Biochemist: This site on the RES domain-containing protein from Pseudomonadota mixes greasy side chains with polar groups, so a binder must cover the former without stranding the latter away from water.

The target is: MIRAIRITKAKYANQAFTGQGGLFVSGRWHRKMVPMVYCSSTCSLATLEVFVNLQEGAKKIKFVSFEVSMPDGLVIDIESITSLPKRWRNEPPEEGTKKIGSDWARSMGSAVLSVPSATVPSERNYLLNPMHLDFSKVTINKAVPFSFDSRLWK

The starting nanobody, numbered sequentially, is: EVQLVESGGGLVQPGGSLTLSCAASGFTSDEPLDAWYRQAPGKKRELVAGITDEGETGYMDSVKGRFTISRDNAKNSVYLQMNSLRAEDTAVYYCARVDRDIERNRYAYHWGQGTLVTVSS

Predicted starting complex, target first:
Amino acid sequence: MIRAIRITKAKYANQAFTGQGGLFVSGRWHRKMVPMVYCSSTCSLATLEVFVNLQEGAKKIKFVSFEVSMPDGLVIDIESITSLPKRWRNEPPEEGTKKIGSDWARSMGSAVLSVPSATVPSERNYLLNPMHLDFSKVTINKAVPFSFDSRLWK
Amino acid sequence: EVQLVESGGGLVQPGGSLTLSCAASGFTSDEPLDAWYRQAPGKKRELVAGITDEGETGYMDSVKGRFTISRDNAKNSVYLQMNSLRAEDTAVYYCARVDRDIERNRYAYHWGQGTLVTVSS
């Protein structure tokens, strides 16, 4: 079993694993109209990944965290299917990584793809394809209230 | 126990219109994500339109302005209104729904069997 963490706004807790945000907005590993769920290998990585993308006024926002458990057999490493583009860490995310993640999702090649974090490249994020047949084998624990340490807001 | 059943496919001339319907039954969630996918011969299944639990809609670029997704919660039905149809819209169209099973802590997508739309002169 592989464990992962997803932190999201509390008001979106019921939609946290549908991938519906991907209908409207692209991310590093997906184009618009590609449902995709992002998880991190650890709570500290998940915290950092959310915090670096926060906007003004986020101090007032309530968050929850989810613990996710997935069978090892559902996970493929991105390195086994492609080489990373040279500029894979750039901000804002570029087309190369969006194409790779979108092609993986559309191919239904696995329920989960392990990718390096652009924020902490030695650590892994997990992309979950909610449209994959095996996604139902992923266990999503009850949402738990989450707060950023107050010192981060300085 | 859960079912999605599509209807409304058929043969239509370029520039014509069709309305696809998807009847849902057996679902217990009141917060669904519903979508229409299509698969043309020899191509991968692609997302055409989606509608969130709060009614927000999204469309692939090639259908924007021509297709409209809607949901009628009272009838447990999802619709795709397709206008100004083109030959490249020819595909099998599938209804899909994400259902949340809170007691098992799981999500699952459910798929209909598909309905064929052929756009040909």
């Amino acid at each position: 079993m592989i464990r992962a963490i997803r932190i999201t706004k509390a008001k979106y807790a019921n939609q946290a694993f549908t991938g519906q945000g991907g209908l409207f907005v692209s991310g590093r590993w997906h184009r618009k109209m590609v449902p995709m769920v992002y998880c991190s290998s650890t709570c500290s990585l998940a915290t950092l990944e959310v915090f670096v993308n926060l906007q003004e006024g986020a101090k007032k926002i309530k968050f929850v965290s989810f613990e996710v458990s997935m069978p090892d057999g559902l996970v493929i490493d991105i390195e086994s299917i492609t080489s990373l583009p040279k500029r894979w860490r750039n901000e804002p995310p570029e087309e190369g990584t969006k194409k790779i993640g979108s092609d993986w999702a559309r191919s239904m090649g696995s329920a989960v793809l392990s990718v390096p974090s652009a924020t902490v490249p030695s650590e892994r994020n997990y992309l979950l394809n909610p449209m994959h047949l095996d996604f139902s084998k992923v266990t999503i624990n009850k949402a738990v209230p989450f707060s950023f340490d107050s010192r981060l807001w300085k | 126990e859960v079912q999605l059943v599509e209807s409304g496919g058929g043969l239509v001339q370029p520039g014509g219109s069709l309305t696809l319907s998807c009847a849902a039954s057996g679902f217990t969630s009141d917060e669904p994500l519903d979508a229409w996918y299509r698969q043309a011969p020899g191509k991968k299944r692609e997302l055409v339109a989606g509608i969130t639990d709060e009614g927000e809609t999204g469309y692939m670029d090639s259908v924007k302005g021509r297709f409209t997704i809607s949901r009628d919660n009272a009838k447990n039905s999802v619709y795709l209104q397709m206008n100004s149809l083109r030959a490249e819209d020819t595909a099998v169209y599938y209804c899909a729904r994400v259902d949340r099973d809170i007691e098992r802590n799981r999500y699952a997508y459910h798929w209909g069997q598909g309905t064929l739309v052929t756009v040909s002169s």

Structural biologist: The structures and binding changes for every variant are computed predictions, not measurements.

Biochemist: I only have budget for mutants that improve binding. Does Y109D qualify?

Structural biologist: It doesn't; predicted binding goes down. Y109 in CDR3 rests against target M131, and with aspartate the binder has no reliable placement. A charge probably suits that nonpolar neighbour poorly.

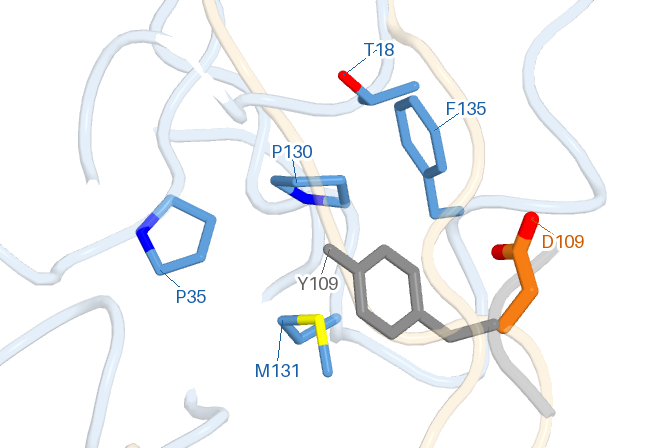
Y109D laid onto the earlier pose near target P130, M131 and F135, with the old side chain gray, the new orange and target residues blue. These views use one predicted model apiece and draw its polar contacts as dashes; a bond that most other predictions lack is treated as absent in the text.

Biochemist: Rank T57L with Y59W against the incumbent, our best design so far.

Structural biologist: The incumbent, still the starting design, is predicted to bind more strongly. In CDR2, T57 grazes target F24 and Y59 grazes target M33. Enlarging both leaves the pose uncertain, and neither can be blamed alone.

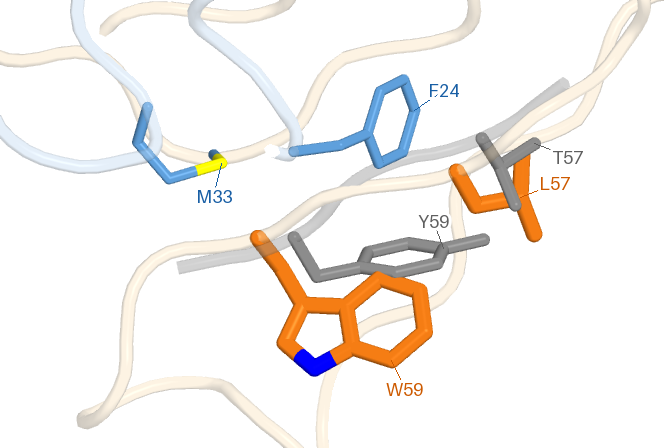
T57L and Y59W beside target F24 and M33.

Biochemist: Would T52Y bind more weakly or more strongly?

Structural biologist: More weakly, the prediction says. This CDR2 threonine fits against target Q20 and F24. The mutant finds no convincing pose, perhaps because the ring needs more room.

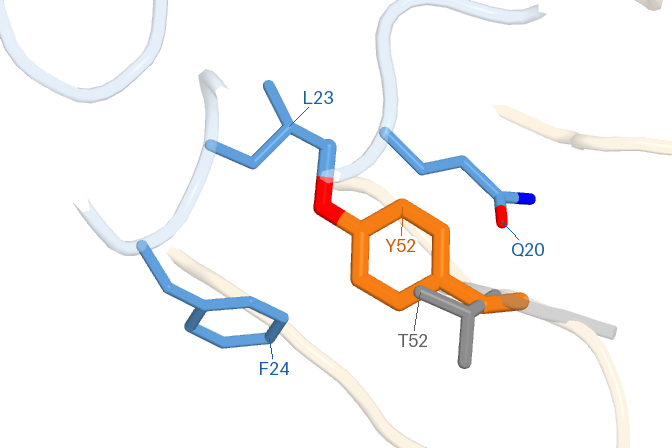
T52Y with target Q20, L23 and F24.

Biochemist: How does G58M alter the interaction?

Structural biologist: The modelled interaction is diminished. G58 in CDR2 just reaches target F24 and M33. Methionine might crowd them or distort the binder's backbone, but the mutant's placement is too uncertain to tell.

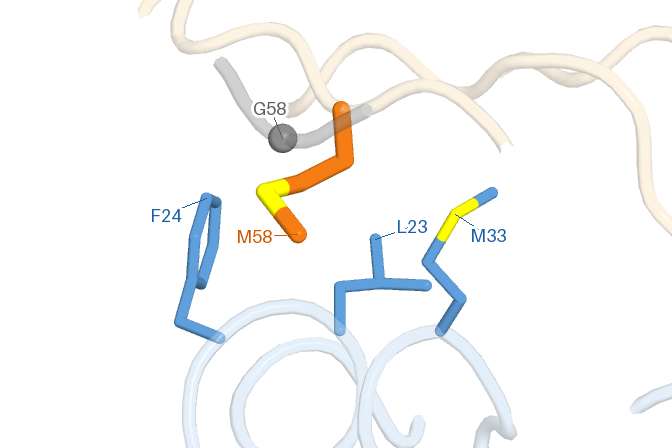
G58M near target L23, F24 and M33.

Biochemist: Does the nanobody bind better with Y107R?

Structural biologist: No, worse in the prediction. Y107 in CDR3 hydrogen-bonds to the target's N14 backbone and nestles against its F17, T18, F135 and I140. Arginine gives no dependable pose, and a flexible cation seems a poor match for that largely hydrophobic patch.

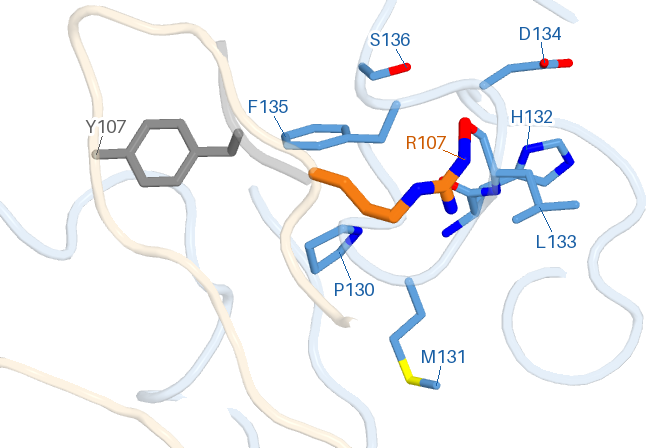
Y107R with the target stretch from P130 to S136.

Biochemist: Does the mutant with E56R and A108R retain less affinity than the incumbent?

Structural biologist: No, it is predicted to hold far more, and both substitutions carry forward. Position 56 in CDR2 still leans on target F24, and 108 in CDR3 still skims target S136, while binder E31 loses its hold on target N14. Those contacts don't explain the gain. Arginine may suit the aromatic face of F24 better than glutamate, but neither substitution is isolated.

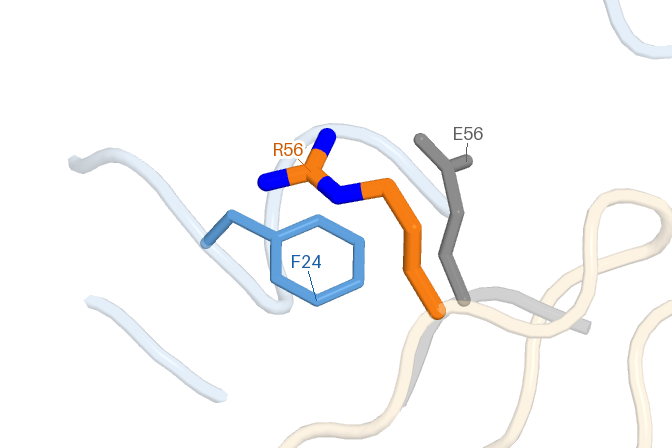
E56R beside target F24.

Biochemist: On this new background, does Y109D earn a place in my budget?

Structural biologist: It doesn't; computed binding falls sharply. Tyrosine's contact with target M131 again gives way to an uncertain pose, consistent with a carboxylate being unwelcome there.

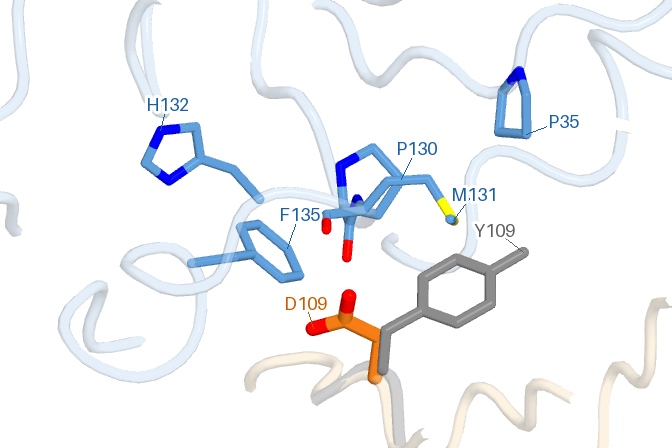
Y109D laid onto the earlier pose near target P130, M131 and H132.

Biochemist: Which binds more strongly, D53Y or the incumbent?

Structural biologist: The mutant appears stronger in the prediction and becomes the incumbent. This CDR2 position trades a hydrogen bond to target Q20 for a glancing contact with target Q15. Binder L33 gains packing against target L23, while binder R106 loses a hydrogen bond to target T139. The benefit may be indirect, since the ring itself touches so little.

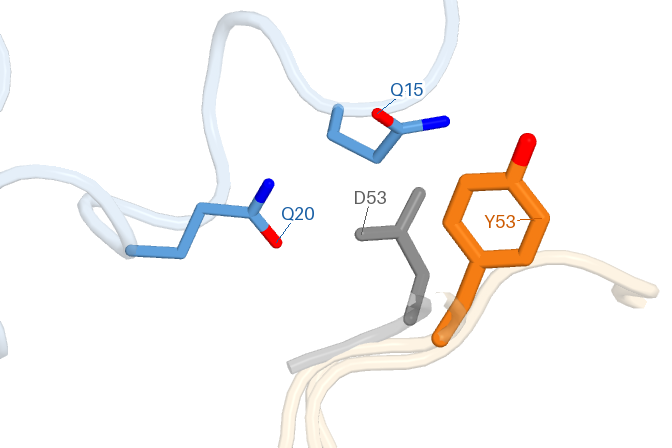
D53Y with target Q15 and Q20.

Biochemist: Would Y107S be weaker or stronger?

Structural biologist: Weaker is the expectation. Serine keeps target F135 but loses F17, T18, I140 and the bond to the N14 backbone. Binder N105 picks up contacts with target I140 and N141, apparently too little to replace the ring.

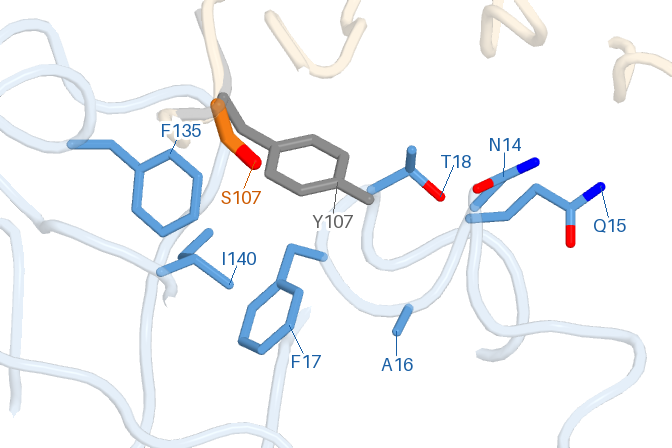
Y107S among target N14, F17, T18, F135 and I140.

Biochemist: What does Y59R do to the interaction?

Structural biologist: It leaves the predicted interaction about the same, so the incumbent stays. Either side chain only brushes target M33, which suggests a peripheral position.

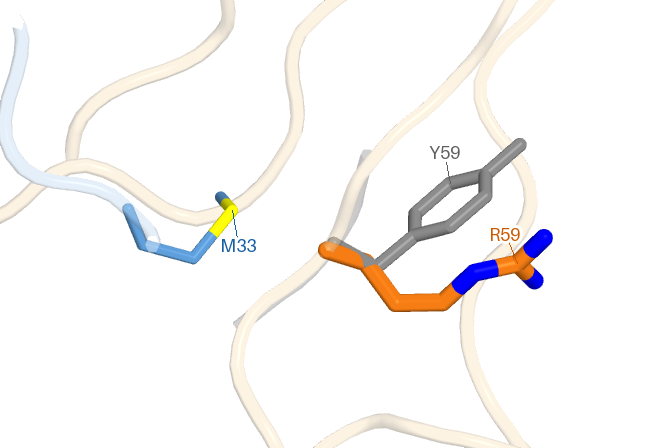
Y59R beside target M33.

Biochemist: Is binding better with R56G and G58S together?

Structural biologist: No, it is modelled as worse. Binder S58 adds a hydrogen bond to the target's L23 backbone and packs against its L23 and F24, but G56 hardly reaches F24. Losing arginine may outweigh the new contacts, though the two effects can't be separated.

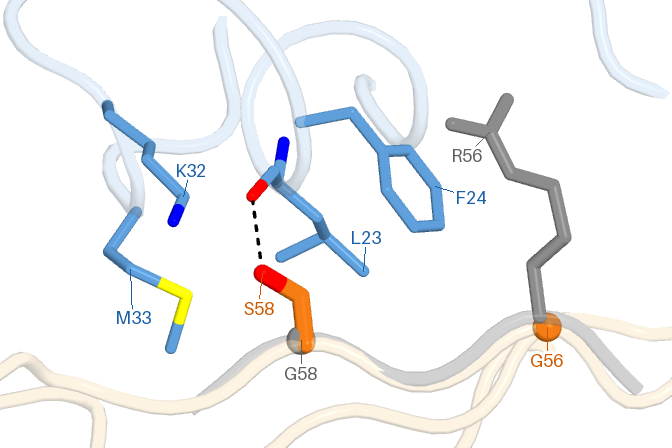
G58S and R56G near target L23, F24, K32 and M33.

Biochemist: Does Y107W retain less affinity?

Structural biologist: No, predicted affinity is about the same, and tyrosine stays. Tryptophan keeps target F17, F135 and I140 while giving up T18 and the N14 backbone bond. Taken with serine and arginine, that suggests aromatic packing matters more here than the hydroxyl.

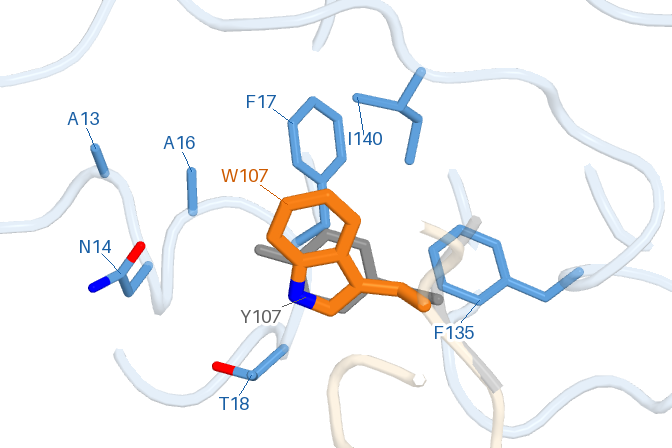
Y107W among target N14, F17, T18, F135 and I140.

Biochemist: Does I51Y with R106L qualify for my budget?

Structural biologist: It doesn't; expected binding drops steeply. In CDR2, position 51 loses its faint contact with target L23. In CDR3, leucine lies against target S136 and I140 but cannot make arginine's hydrogen bond to the S136 backbone. Binder L47 gains target L23, yet binder L33 loses target T18 and L23, and binder N105 loses its backbone bond to target I140. Either substitution could cause that wider shift.

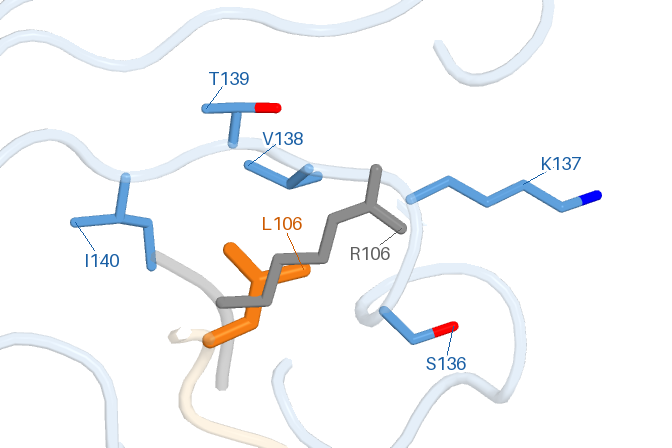
R106L along target S136 to I140.

Biochemist: Rank L33S against the incumbent.

Structural biologist: The incumbent is predicted to bind far more strongly. L33 in CDR1 spans target T18, Q20 and L23, whereas serine keeps only Q20, adding a hydrogen bond there. Binder T52 also loses target Q20, and binder Y107 loses target N14 and T18. New contacts appear elsewhere, including binder L47 with target L23, but leucine's nonpolar bulk seems to seat the surrounding interface.

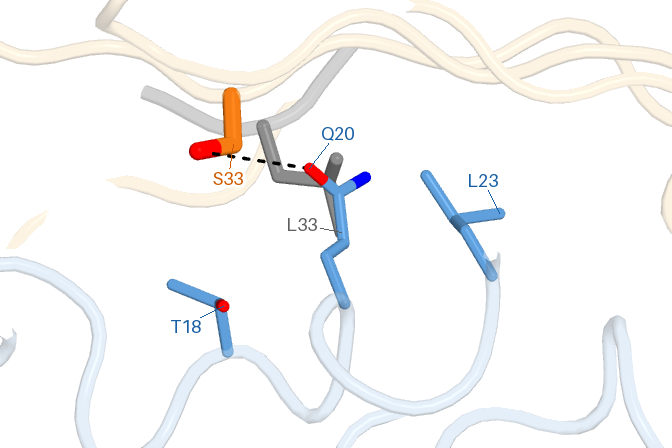
L33S with target T18, Q20 and L23.

Biochemist: Would R56F with R100L weaken or strengthen binding?

Structural biologist: Weaken it greatly, by prediction. Binder R56 lies against target F24, and R100 in CDR3 skirts target I140 and N141. With both charges replaced by hydrophobic groups, no trustworthy pose emerges, so the contacts can't say which matters.

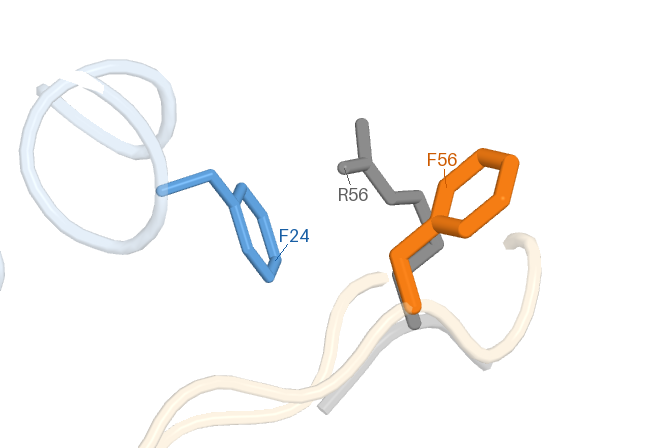
R56F beside target F24.

Biochemist: How does R100Y alone alter the interaction?

Structural biologist: The computed interaction is greatly diminished. Tyrosine still grazes target I140 but no longer N141, and binder N105 gains a hydrogen bond to the target's I140 backbone. These small changes don't explain the loss; arginine's charge or reach may matter.

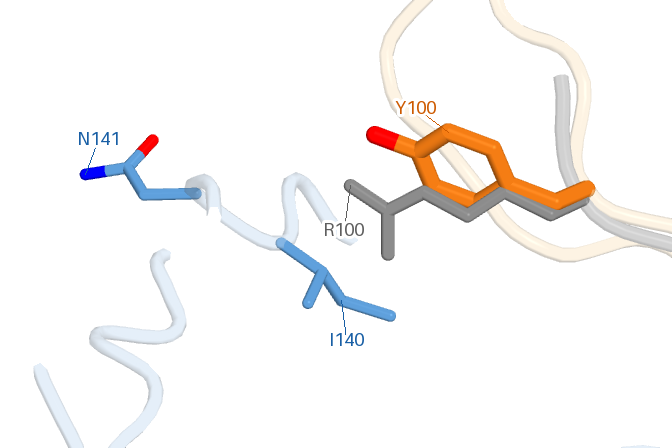
R100Y near target I140 and N141.

Biochemist: Does the nanobody bind better with Y109A?

Structural biologist: Yes, far better in the prediction, and it becomes the incumbent. Alanine still contacts target M131, while binder L47 gains packing against target L23 and binder R108 against target S136. A small nonpolar group may let the surfaces settle together, without the penalty of burying aspartate's charge.

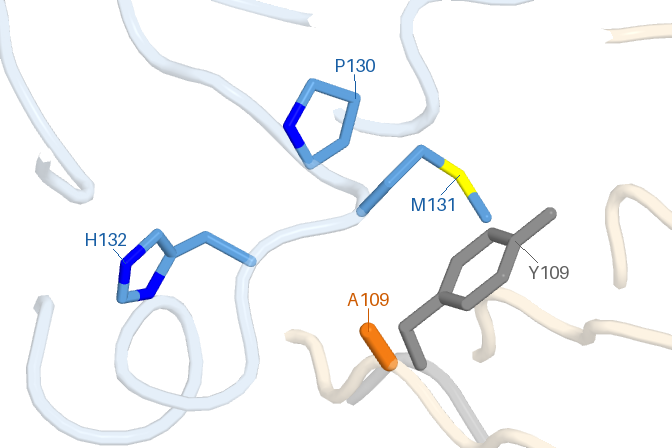
Y109A beside target P130, M131 and H132.

Biochemist: Which design comes out best overall?

Structural biologist: The one carrying D53Y, E56R, A108R and Y109A. It has a confidently modelled interface and is predicted to bind far better than the start.

Its sequence is: EVQLVESGGGLVQPGGSLTLSCAASGFTSDEPLDAWYRQAPGKKRELVAGITYEGRTGYMDSVKGRFTISRDNAKNSVYLQMNSLRAEDTAVYYCARVDRDIERNRYRAHWGQGTLVTVSS

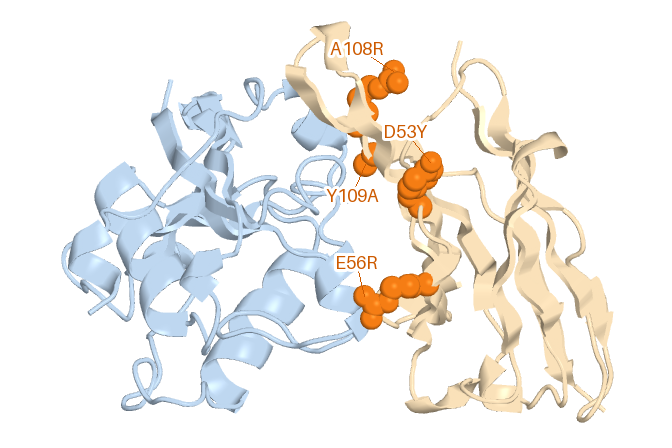
The whole final complex, with the target pale blue, the binder pale orange and side chains that differ from the start as orange spheres.

Biochemist: So what does this target want from a binder?

Structural biologist: The predictions favor well-fitted nonpolar contacts: leucine at binder 33 against target T18, Q20 and L23, an aromatic ring at binder 107 against target F17, F135 and I140, and alanine at binder 109 beside target M131. Framework residues Y37, L47 and W111 also cover the target's methionines, though no mutant tests them.

Around that core, they favor binder T52, Y53 and R100, the last hydrogen-bonding to target N14 in the final model. They also favor arginines at binder 56, 106 and 108, although that evidence comes only from paired substitutions.

They disfavor aspartate at 109, arginine at 107, bulky replacements at 52 or 58, and shrinking 33 or 107 to serine, even when new hydrogen bonds appear in exchange.